A nanobody against the lichenan-specific phosphotransferase enzyme IIB component

The binder covers a largely helical surface of the lichenan-specific phosphotransferase enzyme IIB component from Bacillota. On it, a protruding methionine and other nonpolar side chains lie among short loops and positively charged arginines and lysine.

Target sequence: MKNIMLMCNAGMSTSVLVRKMERVVEERNLELTIWAISETDFEKNWRKADAILLGPQVNYMKDKVIETVGDNVSVAVIDIVDYGRMNGEKVLDLAISLL

Starting nanobody: QVQLQESGGGLVQAGGSLRLSCTASGRISLILLSGWFRQAPGKEREFVATVDWYTGYTDYADSVKGRFTISRDNAKNTVYLQMNSLKPEDTAVYYCAALVDVVVLEGEENDYWGQGTQVTVSS

Co-folded model of the target and the binder:
Amino acid sequence: MKNIMLMCNAGMSTSVLVRKMERVVEERNLELTIWAISETDFEKNWRKADAILLGPQVNYMKDKVIETVGDNVSVAVIDIVDYGRMNGEKVLDLAISLL
Amino acid sequence: QVQLQESGGGLVQAGGSLRLSCTASGRISLILLSGWFRQAPGKEREFVATVDWYTGYTDYADSVKGRFTISRDNAKNTVYLQMNSLKPEDTAVYYCAALVDVVVLEGEENDYWGQGTQVTVSS
């Protein structure tokens, strides 16, 4: 079971994106979990992640996140159009490409 | 940019029904999705339902599937949550939310929220 972690500000957009990604996981019968965290929970939770996606609103943290996790976990920023459109399939495909 | 006004909350007996309303004003042409979230005392806010403004696609939390129905009246810019077969565990403050189609700004979500309306289900 692989863990995909989204680091975003909490809100409707994050909740909807996660649910749309979870639907694609179910449709494809993948063994993945999707969960979102806030910036304040990152330091104590990043070790649980097999891949980390950053929402575009926390893009400014990319360098610090990469420095913190090193080679242990791959990190990518979600495309602003895919995030704004809640494209769960494309965002999930990005996450899978990091595994 | 978008204002949301909830109404329809109240006290209802278990097994009863209630309909919540959420009317949007302002730059409503930017809205992609509307939804309902709820928060019970001592718990985190949880997802209840969403409706896509363009496709009409709906999604529901497992705990409310088959009992709750989200719908939209395009003429009134209003989203409804029809809650049937209510249970005491449905007691919460219900929040209307809307997601707008704008470039995501650094540091903030593009979500808009109503003030919340109390729903209390007595046994």

Residues are numbered sequentially along each chain, without an antibody numbering scheme. At the start, the binder's CDR3 loop and framework surround target Met12, while CDR2 faces target Arg19 and Arg23. Each variant makes one substitution in the template, meaning the leading design at that point, and is compared with it. All structures and binding outcomes here are computed estimates, and none has been measured.

1. What does G35S, which gives a CDR1 glycine a small polar side chain, do to the interface? Predicted binding is weaker, and the template stays. Binder Gly35 only grazes target Met12, and the serine variant cannot be placed reliably on the target. A hydroxyl may be unwelcome in a tight, nonpolar space, though there are no new contacts to confirm this.

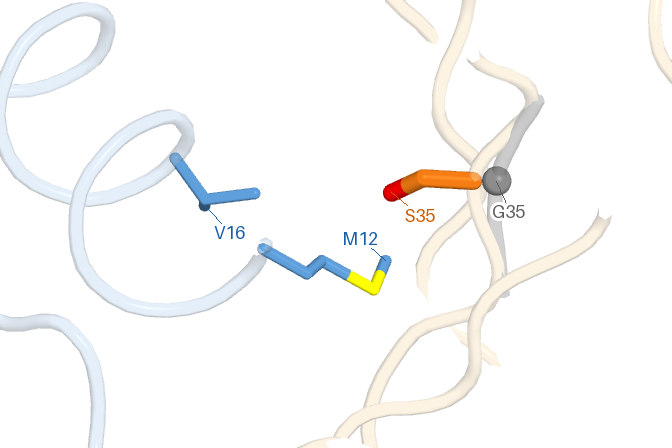
G35S is overlaid on the earlier design's pose near target Met12 and Val16, with the old side chain in gray, the new one in orange and target residues in blue. Throughout, dashed lines are the polar contacts of just the one model drawn; the description keeps to bonds found in a majority of the models.

2. How does a much larger side chain at the base of CDR3, A97W, fare? This variant is expected to be a weaker binder and is dropped. The methyl group of binder Ala97 rests against target Met12, whereas the tryptophan variant has no dependable binding position. The indole ring probably claims space that the methionine needs.

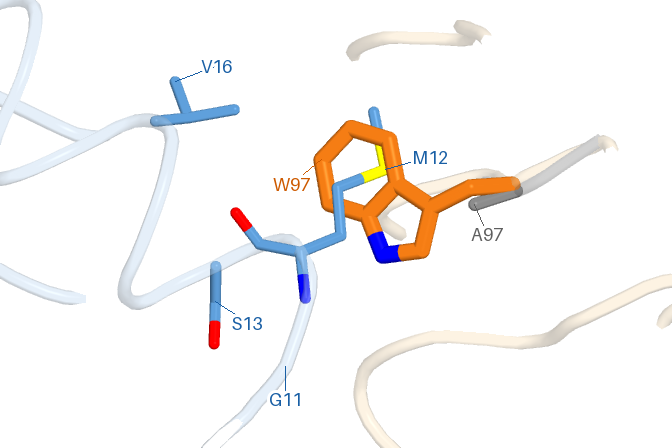
A97W is overlaid on the earlier design's pose beside target Gly11, Met12, Ser13 and Val16.

3. What happens when E109D shortens an acidic side chain in CDR3? Predicted binding is about the same, so the template is kept. Binder Glu109 lies against target Asn9. The aspartate variant's placement is uncertain, so its contacts cannot explain the tie.

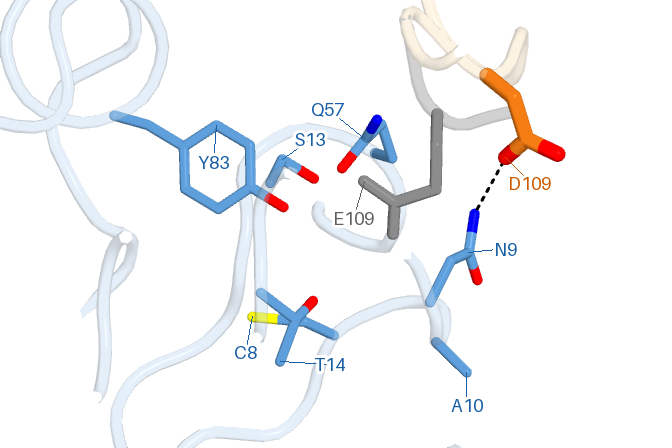
E109D is shown with target Cys8, Asn9, Ala10, Ser13, Thr14, Gln57 and Tyr83.

4. How does the interface respond to L105K, a positive charge in place of a CDR3 leucine? The modelled interaction gets weaker, and the leucine stays. Binder Leu105 only brushes target Gln57, and no trustworthy complex emerges with lysine. Such a marginal contact does not explain the decline, although added positive charge may suit this arginine-bearing surface poorly.

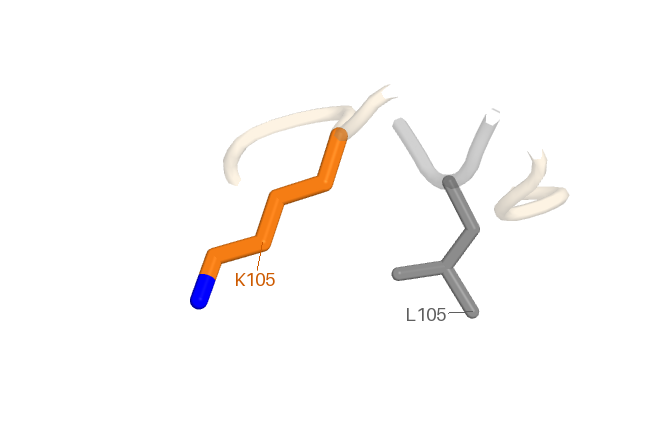
L105K is shown in close-up, with no target residue near enough to be drawn.

5. What comes of L33W, which puts an aromatic ring in CDR1? The modelled interface deteriorates, and the variant is set aside. Binder Leu33 sits just within reach of target Met12, Val16 and Met86, while the tryptophan variant finds no clear pose. These neighbours are all nonpolar, so the trouble is more likely the ring's size and shape than its hydrophobicity.

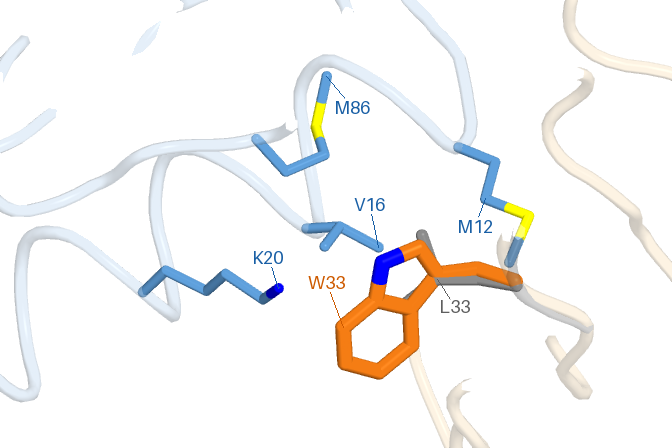
L33W is overlaid on the earlier design's pose among target Met12, Val16, Lys20 and Met86.

6. What follows when D59S makes an acidic CDR2 residue neutral? Predicted binding is weaker, so the template is unchanged. Binder Asp59 forms salt bridges with target Arg19 and Arg23, and the serine variant cannot be positioned with confidence. Serine can hydrogen-bond but cannot balance an arginine's charge, which plausibly accounts for the loss.

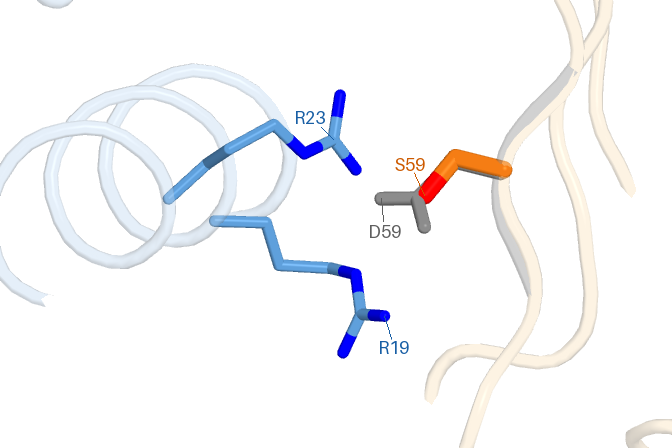
D59S is overlaid on the earlier design's pose next to target Arg19 and Arg23.

7. What is the effect of lengthening an acidic CDR3 side chain with D111E? The modelled interface improves, and this variant becomes the template. Like the aspartate, binder Glu111 touches target Gly11 and Met12 and hydrogen-bonds to the backbone of Met12 and Ser13, though it no longer leans on Ser13. Binder Asn110 gains a hydrogen bond to target Ser13, and binder Val102 reaches target Gly84, while binder Val104 leaves target Gln57 and Ile80. Backbone NH groups at the start of a helix suit a carboxylate, and the longer reach may let CDR3 settle more comfortably around them.

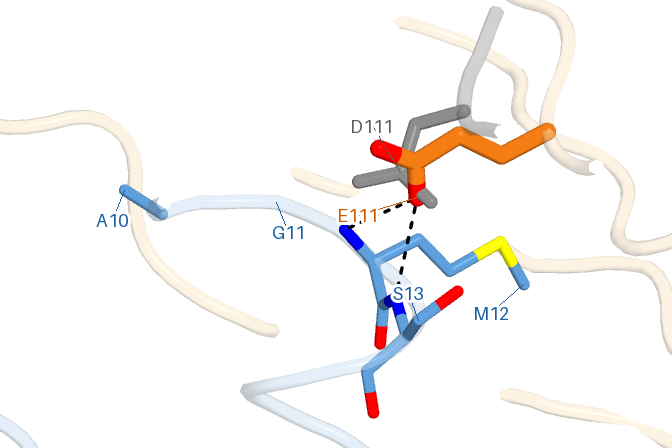
D111E is shown with target Ala10, Gly11, Met12 and Ser13.

8. How does proline fare at the neighbouring position, in N110P? Predicted binding is much weaker, and the asparagine is retained. Binder Asn110 hydrogen-bonds to target Ser13, whereas the proline variant has no reliable placement. Proline lacks both the side-chain amide and a backbone NH, and it restricts the loop's shape. Either the missing bond or a distorted loop could be responsible.

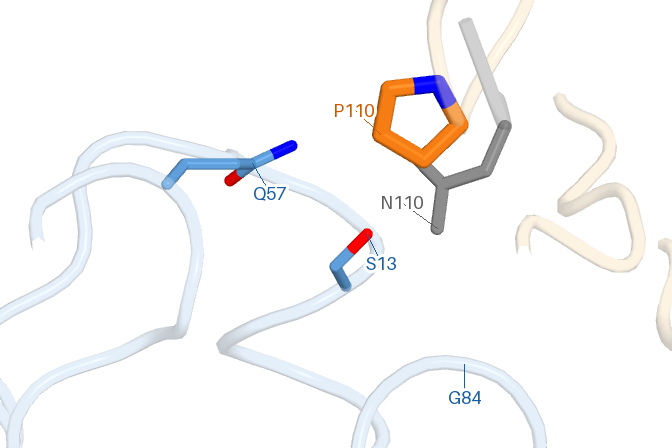
N110P is shown with target Ser13, Gln57 and Gly84.

9. What does adding a methyl group to CDR3 with G107A do? The modelled interaction is essentially unchanged, and the template stands. Binder Gly107 made a backbone hydrogen bond with target Gln57 in the starting design, but it has no lasting target contact in the present template. Neither does alanine, so the methyl seems to have little to gain or disturb.

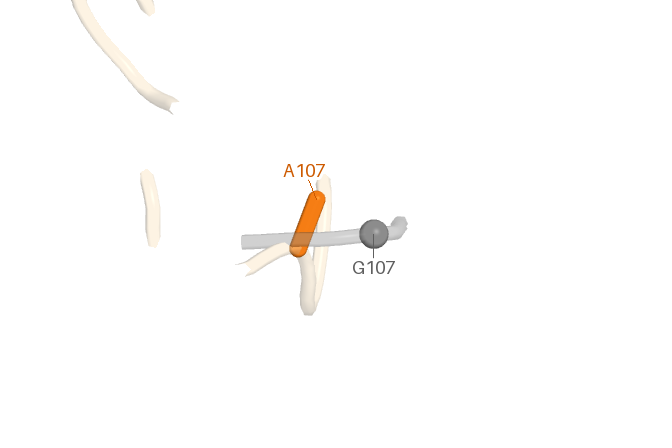
G107A is shown in close-up, with no target residue within drawing range.

10. What happens when L33I swaps a CDR1 leucine for its isomer? The variant is expected to be a stronger binder and takes over as the template. Where leucine only skims target Met12, Val16 and Met86, binder Ile33 nestles against both methionines. The gain comes despite binder Asp59 losing its salt bridge to target Arg23 and binder Val102 leaving target Gly84. Taken with L33W, this suggests that the site rewards a well-fitting shape over added bulk.

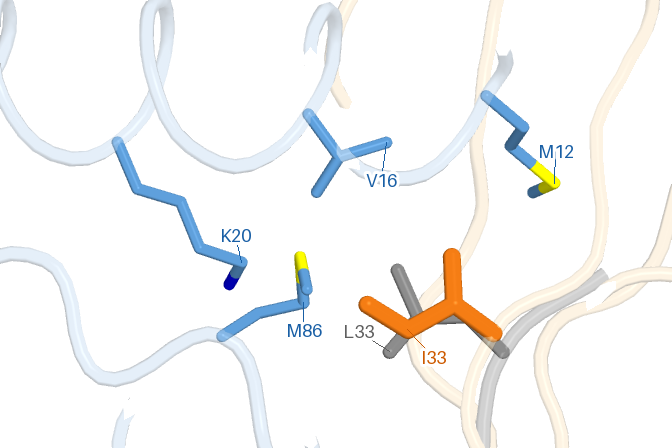
L33I is shown among target Met12, Val16, Lys20 and Met86.

11. How does the design respond when Y57I replaces a CDR2 ring with an aliphatic side chain? Predicted binding holds roughly level, and the substitution is not adopted. Binder Tyr57 lies along target Arg23 and hydrogen-bonds to it, while isoleucine makes no persistent target contact. The tyrosine's interactions therefore appear to contribute little.

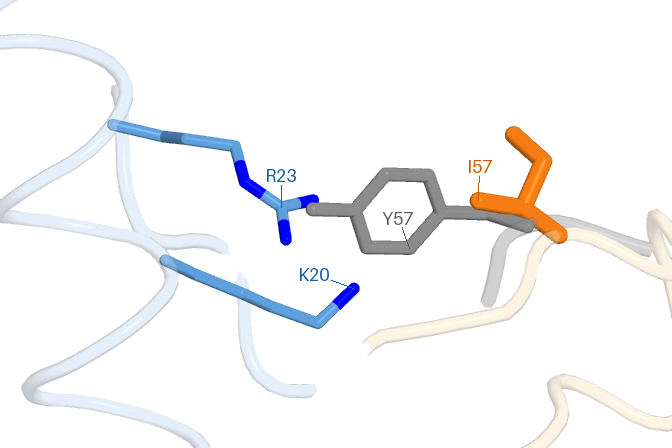
Y57I is shown near target Lys20 and Arg23.

12. What results from T50I, a larger and nonpolar side chain in CDR2? The modelled interface deteriorates sharply, so the threonine stays. Binder Thr50 is in faint contact with target Met12 and Val16. Isoleucine presses against Val16, and binder Tyr57 loses its hydrogen bond to target Arg23. Since removing that tyrosine mattered little, the contacts do not explain so large a drop. Crowding or the missing threonine hydroxyl are possible causes.

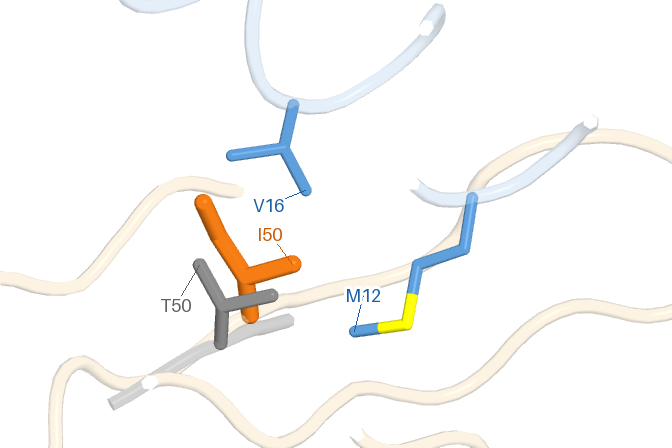
T50I is shown beside target Met12 and Val16.

13. What does a rigid residue do in CDR1, with G35P? This variant is expected to be a far weaker binder and is discarded. Binder Gly35 again lies at the fringe of target Met12, and the proline variant yields no credible pose. With serine also unfavourable, the position may need glycine's small size or backbone freedom, and proline could additionally disrupt the nanobody's strand.

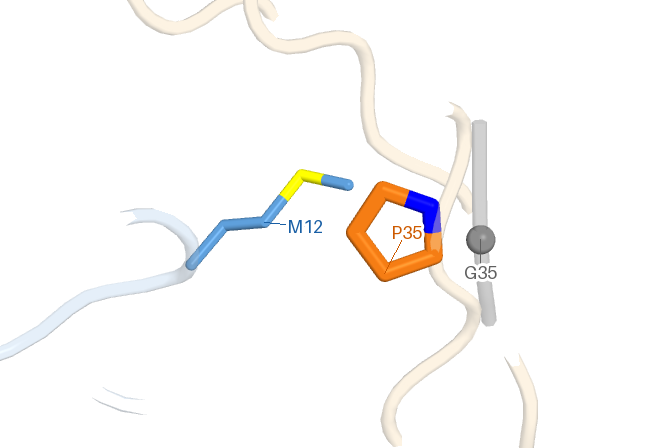
G35P is overlaid on the earlier design's pose next to target Met12.

14. How does a small polar residue in CDR3, L99S, compare with leucine? The modelled interaction gets weaker, and the template is kept. Binder Leu99 spans target Met12, Ser13, Val16 and Met86. Serine still touches Met12 and adds a hydrogen bond to Ser13, but it leaves Val16 and Met86. The new bond apparently does not repay the lost nonpolar contact.

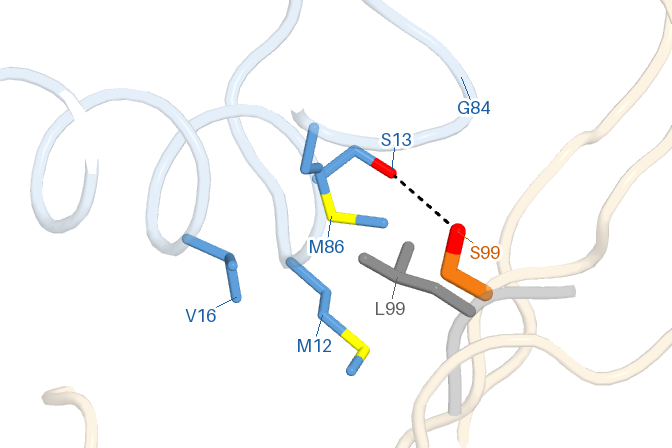
L99S is shown with target Met12, Ser13, Val16, Gly84 and Met86.

15. What about isoleucine at the same position, L99I? Predicted binding is stronger, making this variant the new template. Binder Ile99 meets the same target residues as leucine, namely Met12, Ser13, Val16 and Met86, while binder Tyr57 loses its hydrogen bond to target Arg23. These contacts alone do not explain the gain. Isoleucine preserves the nonpolar cover that serine gave up, and branching nearer the backbone may fit better or steady the strand.

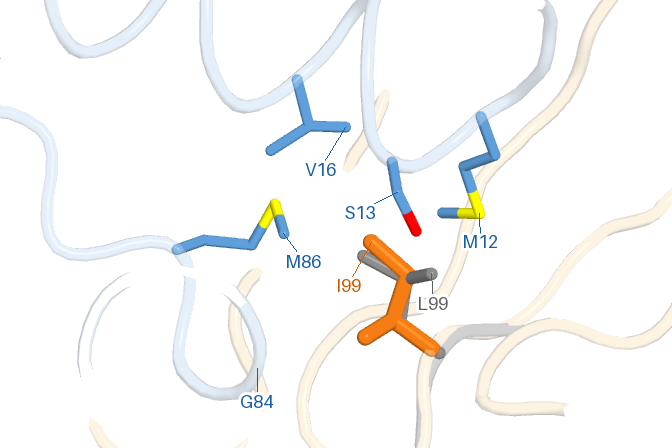
L99I is shown with target Met12, Ser13, Val16, Gly84 and Met86.

16. What does reversing a CDR3 charge with D101R do? The modelled interface deteriorates, and the aspartate stays. Binder Asp101 rests against target Arg85 and forms a salt bridge with it, whereas Arg101 puts like charges close together. Binder Leu32 also leaves target Arg85, and binder Asp52 loses its salt bridge with target Lys20. Binder Tyr57 regains its bond to target Arg23 and binder Val102 touches target Ile80, but repulsion and the lost charge pairs probably outweigh these gains.

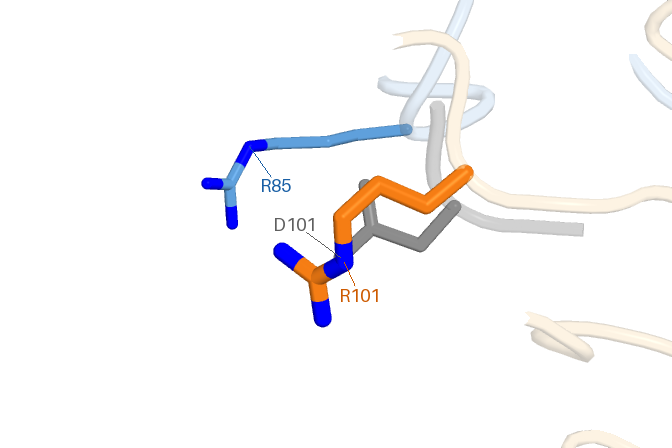
D101R is shown beside target Arg85.

17. What is the effect of trimming a CDR3 glutamate with E106D? Predicted binding shows no clear change, so the template remains. Binder Glu106 makes only glancing contact with target Gln57 and Tyr60, and aspartate holds no steady contact at all. Binder Trp113 also parts from target Gly11. These contacts seem to carry little of the interaction.

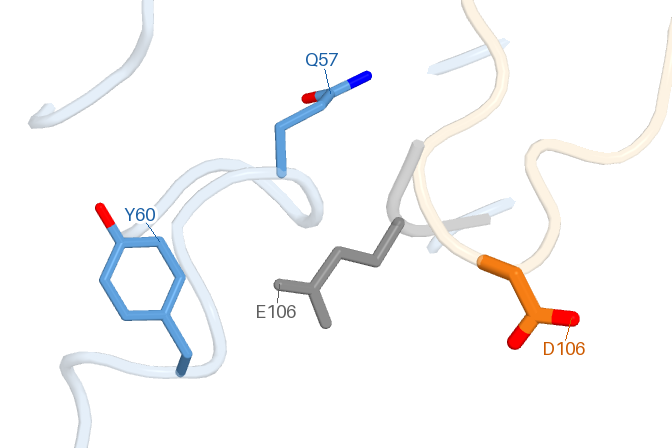
E106D is shown near target Gln57 and Tyr60.

The best design overall is variant 15, which carries L33I+L99I+D111E. Its predicted binding is much stronger than that of the starting nanobody, although confidence in the modelled interface is only moderate.

Final nanobody: QVQLQESGGGLVQAGGSLRLSCTASGRISLILISGWFRQAPGKEREFVATVDWYTGYTDYADSVKGRFTISRDNAKNTVYLQMNSLKPEDTAVYYCAAIVDVVVLEGEENEYWGQGTQVTVSS

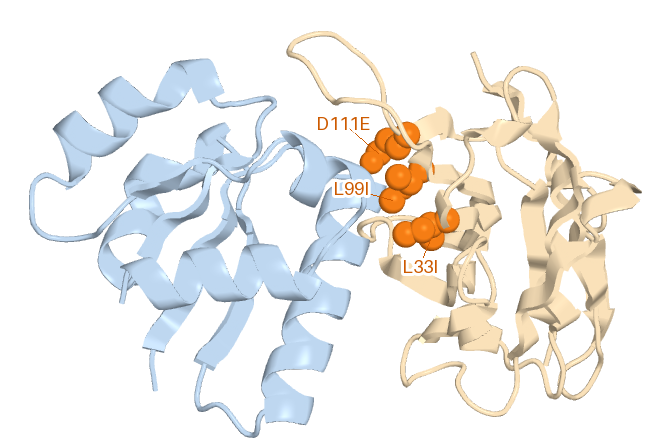
The whole final complex is shown with the target in pale blue, the binder in pale orange and the side chains that differ from the start as orange spheres.

The predictions favor a close nonpolar fit around target Met12, Val16 and Met86. Isoleucine suits binder positions 33 and 99, and the small Gly35, Thr50 and Ala97 are preferred to the replacements tried. Binder Phe37 and Trp113 also enclose target Met12, and binder residues 103 to 105 cover target Ile80, though none of these but Leu105 was varied.

Around that core, the predictions favor glutamate at binder position 111 to meet the backbone of target Met12 and Ser13, with binder Asn110 bonding to Ser13. They also favor acidic residues opposite the target's positive charges: binder Asp59 for target Arg19 and binder Asp101 for target Arg85. The untested binder Asp52 pairs similarly with target Lys20. Binder positions 57, 106, 107 and 109 appear to tolerate the substitutions tried.

The changes to avoid, by these predictions, are added bulk near target Met12 and Val16, serine at binder positions 35, 59 or 99, proline at 35 or 110, and positive charge at 101 or 105.